Student: What surface does this minibinder cover on its target, a YfbM family protein from Actinomycetes?

The target sequence is: MGIHCEYVRLSLAKLQRSLSDPSWAQDHIDELGDAWAEEDSLPPEKAPYFSIEKSWHKLHHLIAAHGGMPVDVIHGGAELPLEDDMDYGPARYLTPEDVARASGCLATTPFDELARHYDLAAMRSAEIYLLPESETGVPSDLDTLRHRYEELARFFSTVATAGDGVVLVLA

The starting binder is: MSKPERGIEIYRKAKEGDKEALQELKYFARHIVSAVGGGEEEFRAIRDKLARAASSEELKATLDELLEFLLRMVRAEEEQRRRR

Backbone model:
């Protein structure tokens, strides 16, 4: 189980349609999920559906502590009203312009710069989701976070190159 | 799965000692408190009780309290949506 941060890649036209027609948006996103479940030939960062799994809260903390990210790549921007009730908040989106700006920042921010902000005691005080029980677990946690961050950066680069936007959901 | 059903599922795992589920339940409750815009003092008190729990019995009783609080908050959030 757990709380996952998931991304759905949409062309600008489909993002615009989603904003004007929530019923269509819900159906289309469901269709993409179904199609992706059957299509297993693309690397994760090139798929229409991408997940950083449970790493989202820790990555959000590190990115925010580092500063300089122009948009929220974990929670997204404005709400995208969908028909379904979401457990952890509404779906949100980033426009193609938002994605391009985020991609530029991700491309110039190596994970080692983010890792310097990892502070288990401070993160516990901030109640960050899914922290290791002790300092002995931190190196393994950082290895996982590095992998997910690098996938995220590649995903944003791919989406930015296509001129697409994304929908973001905690699920 | 509805929000109440998901909350109960997570609660059951947390009561059985699943530490990941405990963290998930606390986040779920924090999210609902934020969405409703109320209940922060009660949530903080429950969170503090969880941190201070000295026995398995005390922890489980506080988890029951957290679930009851969470379900009240989910109902409050649903009521807000109907009025808007």
């Amino acid at each position: 189980m757990g709380i996952h941060c998931e991304y759905v890649r949409l062309s600008l036209a489909k993002l615009q349609r989603s904003l004007s027609d929530p019923s269509w948006a819900q159906d289309h996103i469901d269709e993409l999920g179904d199609a992706w479940a059957e299509e297993d030939s693309l690397p994760p960062e090139k798929a229409p559906y991408f997940s950083i799994e449970k790493s989202w809260h820790k990555l959000h903390h590190l990115i925010a502590a580092h500063g300089g990210m122009p948009v929220d790549v974990i929670h997204g921007g404005a709400e995208l009203p969908l028909e379904d009730d979401m457990d952890y908040g509404p779906a949100r989106y980033l426009t193609p312009e938002d994605v391009a700006r985020a991609s530029g920042c991700l491309a110039t921010t190596p994970f080692d710069e983010l890792a310097r902000h990892y502070d288990l005691a401070a993160m516990r005080s901030a109640e960050i989701y899914l922290l290791p029980e002790s300092e002995t677990g931190v190196p393994s946690d950082l290895d996982t976070l590095r992998h997910r961050y690098e996938e995220l950066a590649r995903f944003f680069s791919t989406v930015a190159t296509a001129g697409d936007g994304v929908v973001l959901v905690l699920a | 799965m509805s929000k109440p059903e998901r909350g109960i599922e997570i609660y059951r795992k947390a009561k059985e000692g699943d530490k990941e589920a405990l963290q998930e339940l606390k986040y779920f409750a924090r999210h609902i408190v934020s969405a409703v815009g109320g209940g922060e003092e009660e949530f903080r008190a429950i969170r503090d009780k969880l941190a201070r729990a000295a026995s398995s019995e005390e922890l489980k009783a506080t988890l029951d309290e957290l679930l009851e609080f969470l379900l009240r908050m989910v109902r409050a959030e649903e009521e807000q949506r109907r009025r808007r």

Tutor: Mostly loops: the target's N-terminal M1 to I3, its acidic stretch from D85 to P90, and another from E127 to E133, with K54, W56 and H57 alongside. All structures and outcomes here are computed rather than measured, so real binding may differ.

Student: Binder E20 pairs with target K54 and touches L130, binder H31 contacts target Y88 and G89, and binder R81 pairs with target D85. How does E20→D/H31→M/R81→Y alter recognition?

Tutor: Predicted recognition worsens greatly, leaving no reliable placement. Shortening one charged side chain and replacing another may disrupt both salt bridges, but no mutation can be singled out.

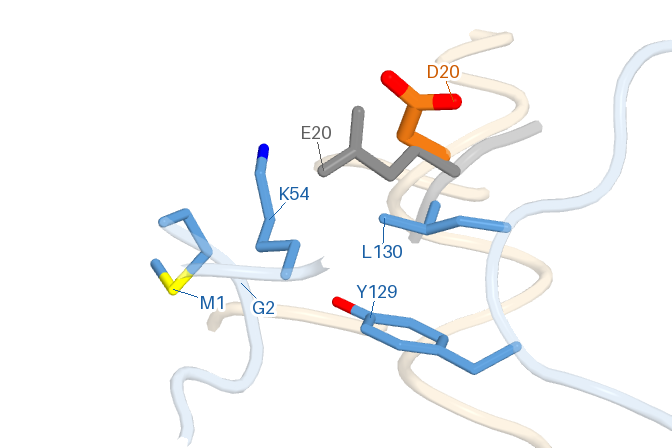
E20→D near target K54 and L130, with the old side chain gray, the new one orange and target residues blue. Only one of the repeated predictions is pictured each time, with dashes for its possible hydrogen bonds; the description keeps to bonds found in a majority of the models.

Student: Binder F28 rests against target D87 and Y88. Does F28→E weaken binding?

Tutor: Yes, predicted binding falls sharply, and the binder's position becomes uncertain. Glutamate probably sacrifices aromatic packing while bringing negative charge to an acidic loop.

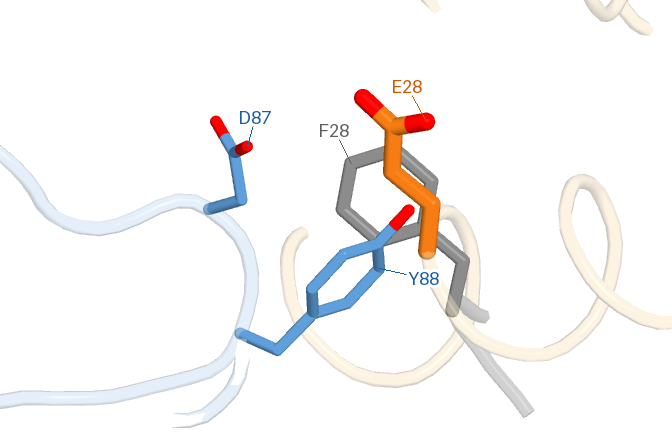
F28→E beside target D87 and Y88.

Student: Binder E20 pairs with target K54, binder E24 hydrogen-bonds to target G2 and Y88, and binder R47 pairs with target E127. How does E20→F/E24→Y/R47→K compare with the current lead in affinity?

Tutor: It is predicted to fall far short, with no dependable arrangement. Bulky rings may fit poorly where carboxylates make polar contacts, though the lysine could also contribute.

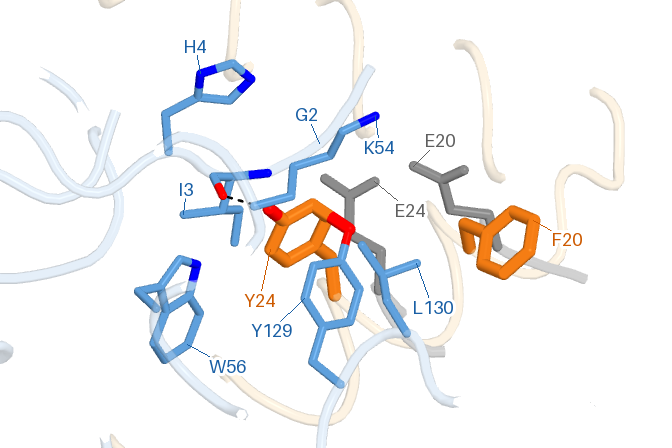
E24→Y and E20→F near target G2, I3, K54 and L130.

Student: Binder E9 lies against target M1, while binder I10 and K13 graze target Y88 and M1, respectively. How does E9→D/I10→V/K13→R alter recognition?

Tutor: It worsens greatly in the prediction, and no convincing complex emerges. These modest contacts do not explain why conservative mutations cost so much.

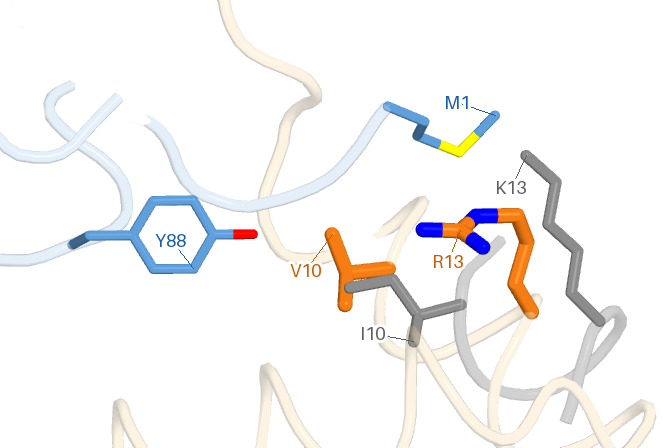
K13→R and I10→V with target M1 and Y88.

Student: Back at binder F28, against target D87 and Y88, does F28→W weaken binding?

Tutor: Yes, it is expected to, so the starting design remains the current lead. Tryptophan keeps contact with target Y88 but loses D87, suggesting that the larger ring sits less well in this version of the binder.

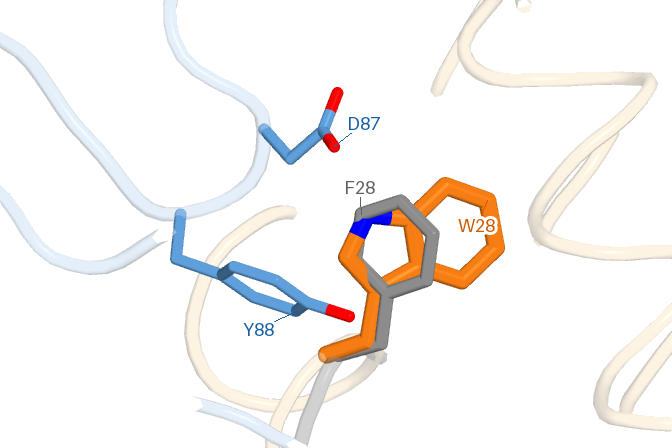
F28→W beside target D87 and Y88.

Student: Binder H31 touches target Y88 and hydrogen-bonds to the G89 backbone, while binder G7 and K26 have no lasting target contact. How does G7→A/K26→L/H31→Y compare in affinity?

Tutor: It is predicted to outperform the starting design and becomes the current lead. Binder Y31 keeps both interactions and adds packing against target G89, although binder E77 now lies near the like-charged target D85. Binder A7 and L26 make no steady target contact. The broader ring may cover the loop better, and alanine may stabilise helix 1, but their contributions cannot be separated.

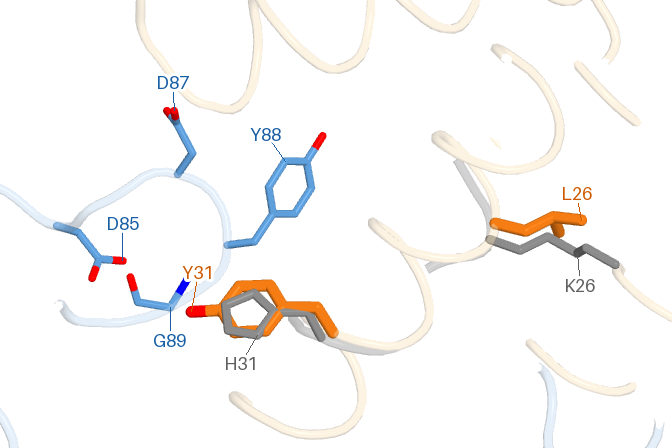
H31→Y and K26→L with target D85, D87, Y88 and G89.

Student: Binder K19 forms a salt bridge with target E133. How does K19→E alter recognition?

Tutor: Predicted recognition is essentially unchanged, and K19 stays. The glutamate sits near target E133 without evident penalty, perhaps because water screens the charges there.

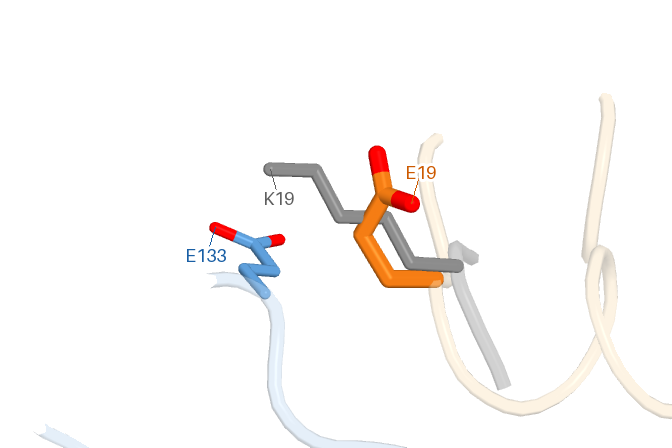
K19→E beside target E133.

Student: Binder Y27 nestles among target I3, W56 and Y88. Does Y27→V weaken binding?

Tutor: Yes, modelled binding weakens. Valine touches target I3, W56 and Y129, but not Y88. Binder R6 also loses its packing against target Y88, and binder Y31 its hydrogen bond to target G89. A small branched side chain probably cannot fill this hydrophobic patch and support the neighbouring contacts.

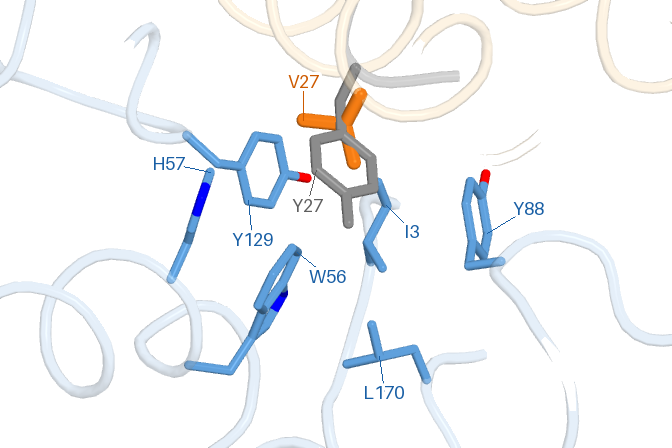
Y27→V among target I3, W56, Y88 and Y129.

Student: In the current lead, binder F28 touches only target Y88. How does F28→W compare in affinity here?

Tutor: It outperforms the current lead in the prediction and is carried forward. Binder W28 lies against target D87 and Y88 and hydrogen-bonds to the D87 backbone, while binder K13 loses its packing against target M1. Tryptophan has a ring NH to donate, which phenylalanine lacks. Since the same mutation hurts the starting design, its benefit apparently depends on G7→A/K26→L/H31→Y, perhaps through neighbouring Y31 positioning the ring.

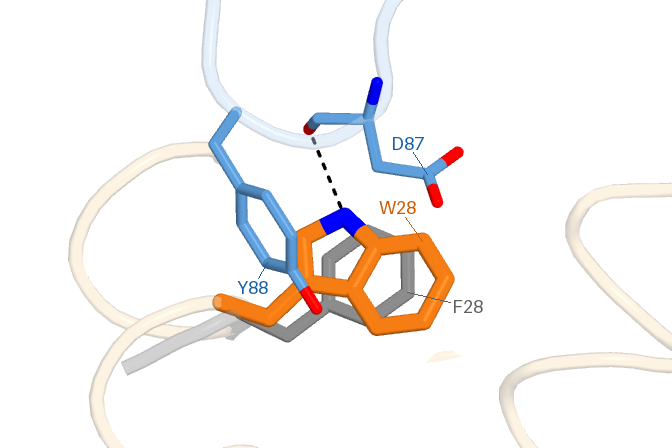
F28→W beside target D87 and Y88.

Student: Binder T62, in helix 4, has no persistent target contact. How does T62→V alter recognition?

Tutor: Computed recognition is about the same, so T62 stays. Valine also makes no lasting contact, although binder K13 regains its packing against target M1. Exchanging similarly shaped side chains away from the interface probably disturbs little.

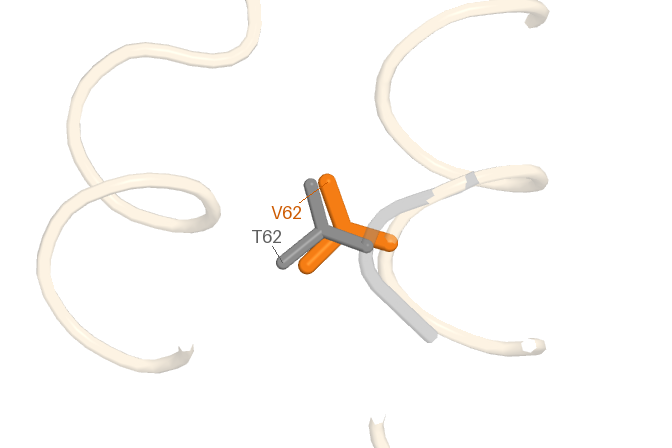
T62→V, with no target residue close enough to draw.

Student: Binder V74, in the same helix, also lacks a steady target contact. Does V74→F weaken binding?

Tutor: No, it strengthens predicted binding, and this variant becomes the current lead. Phenylalanine makes no steady target contact either, so the contacts do not explain the gain. It might improve packing within the binder.

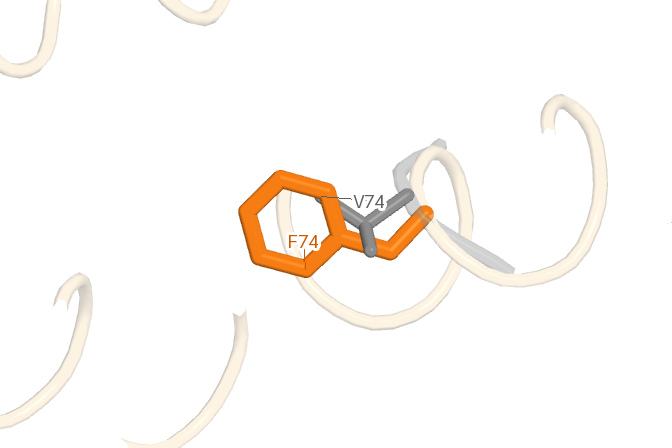
V74→F, with no target residue close enough to draw.

Student: Binder R47 lies against target E127 and forms a salt bridge with it. How does R47→I compare in affinity?

Tutor: It is predicted to fall short of the current lead. Isoleucine no longer engages the target, presumably lacking both the reach and the positive charge to meet that glutamate from helix 3.

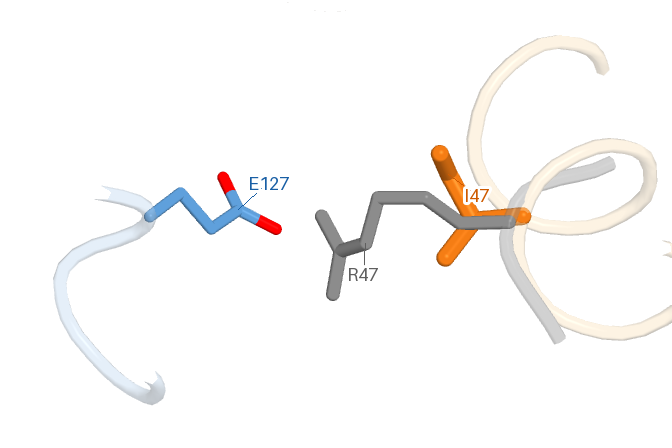
R47→I near target E127.

Student: Binder K13 only brushes target M1. How does K13→V alter recognition?

Tutor: Modelled recognition is about unchanged, and K13 stays. Valine brushes the same methionine, suggesting that this marginal contact contributes little.

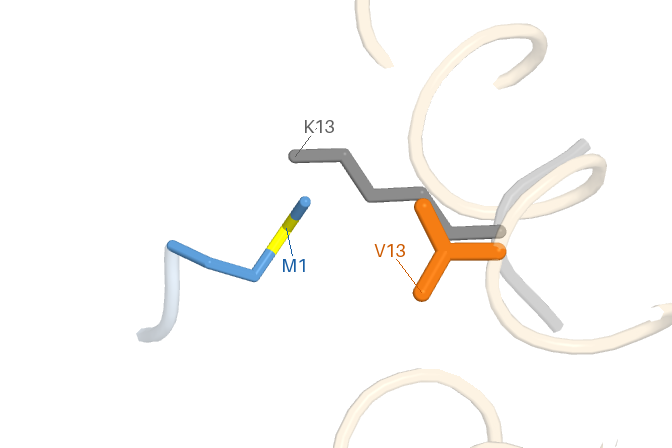
K13→V near target M1.

Student: Binder R6 forms a salt bridge with target D87. Does R6→E weaken binding?

Tutor: Yes, in the prediction it does. Glutamate puts negative charge beside target D87, probably turning attraction into repulsion. Charge seems to matter more here than at binder position 19.

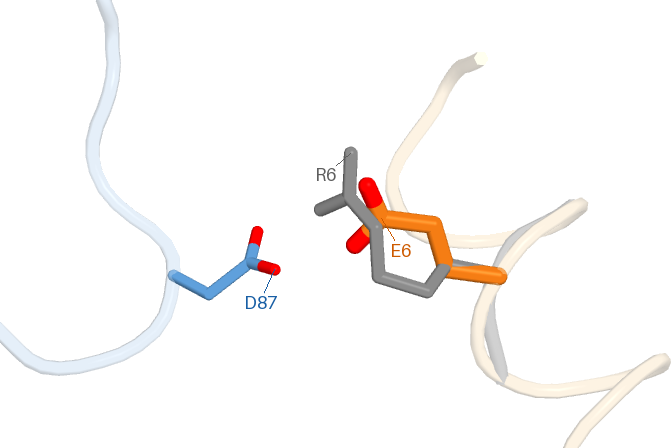
R6→E beside target D87.

Student: Binder K3 pairs with target D85 and rests against D87. How does K3→S compare in affinity?

Tutor: Its expected affinity falls short of the current lead's. Serine hydrogen-bonds to target D87, but that apparently cannot replace the long lysine's salt bridge and packing.

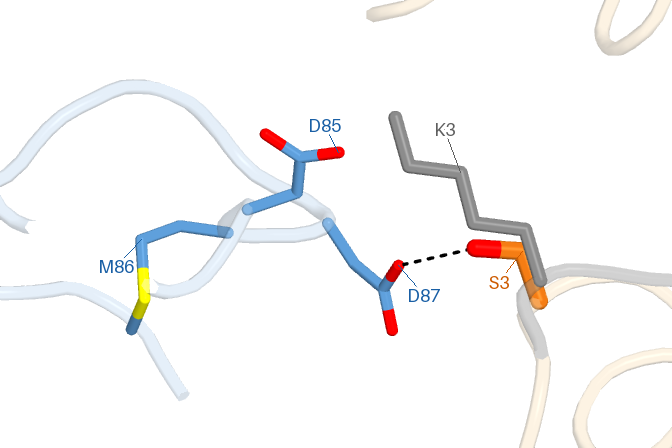
K3→S near target D85, M86 and D87.

Student: Binder K3 and R81 both pair with target D85, and binder R6 with target D87. How does K3→M/R6→M/R81→K alter recognition?

Tutor: Predicted recognition worsens greatly, and the binder cannot be placed reliably. Methionines keep much of the length but none of the charge, so lost attraction to the acidic loop is a plausible cause, though R81→K may contribute.

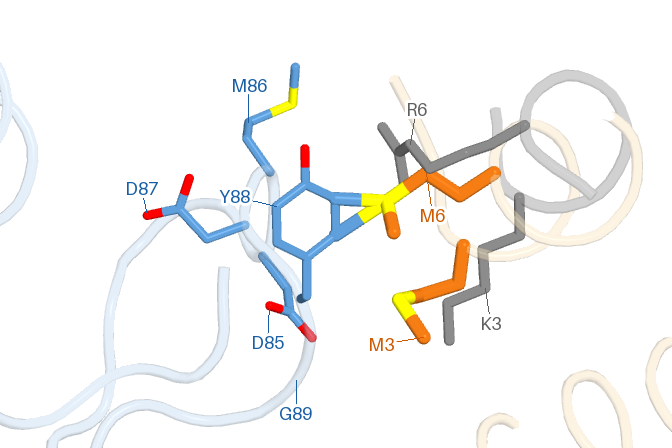
K3→M and R6→M along the target loop from D85 to G89.

Student: Binder R6 pairs with target D87, binder E20 with target K54, and binder W28 contacts target D87 and Y88. Does R6→H/E20→Q/W28→V weaken binding?

Tutor: Yes, predicted binding is far weaker, and the binder shifts. Its H6 touches target M1 and hydrogen-bonds to G2 and Y88, its Q20 only grazes target L130 and L131, and its V28 keeps just target Y88. Binder K3 trades its salt bridge for backbone hydrogen bonds, and binder Q23 loses target Y129. The new contacts probably cannot offset the lost charge pairs and ring packing.

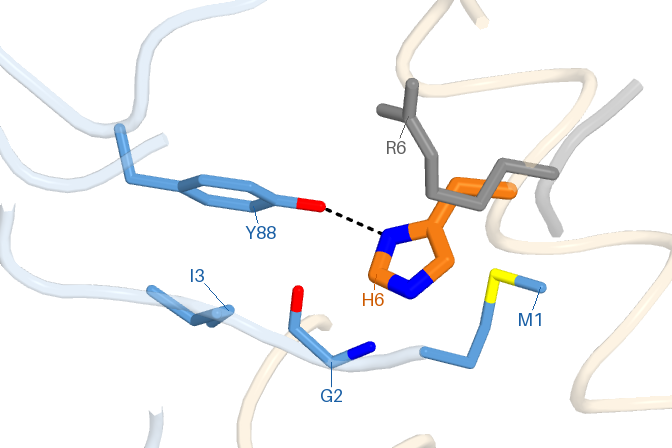
R6→H near target M1, G2, I3 and Y88, with the old binder laid onto the new pose.

Student: Which design is best overall?

Tutor: The one carrying G7→A/K26→L/F28→W/H31→Y/V74→F. It is predicted to bind far better than the starting design, with a confidently modelled interface.

Its sequence is: MSKPERAIEIYRKAKEGDKEALQELLYWARYIVSAVGGGEEEFRAIRDKLARAASSEELKATLDELLEFLLRMFRAEEEQRRRR

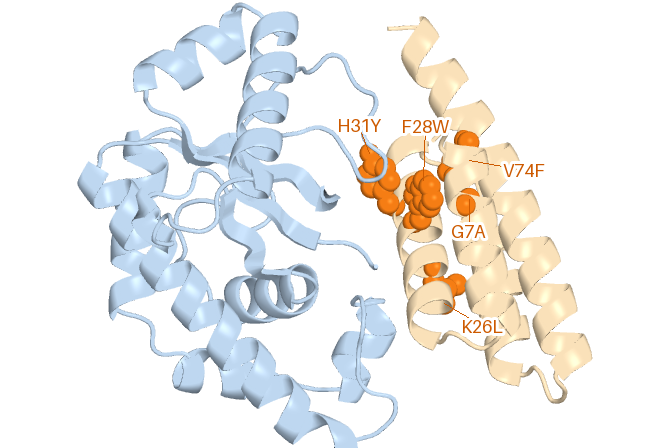
The final complex, with the target pale blue, the binder pale orange and side chains that differ from the start as orange spheres.

Student: What does this target want from a binder?

Tutor: The predictions favor an aromatic centre on binder helix 2, with Y27, W28 and Y31 gathered around target Y88. Binder Y27 also covers target I3 and W56, while the other two rings hydrogen-bond to the target's backbone. Tryptophan helps only after the group of mutations that includes Y31, and binder F74 helps without evident target contact.

Around that centre, they favor long, positive side chains: binder K3 and R6 facing target D85 and D87, and binder R47 facing target E127. The best design also keeps binder E20 against target K54, binder E24 against target G2 and Y88, and the polar contacts of binder Q23, R30 and R81, though none is tested alone. Binder positions 13, 19 and 62 tolerate the single mutations tried. The predictions argue against shrinking the central rings, removing the positive charges at binder positions 3, 6 and 47, or placing acidic side chains against target D87.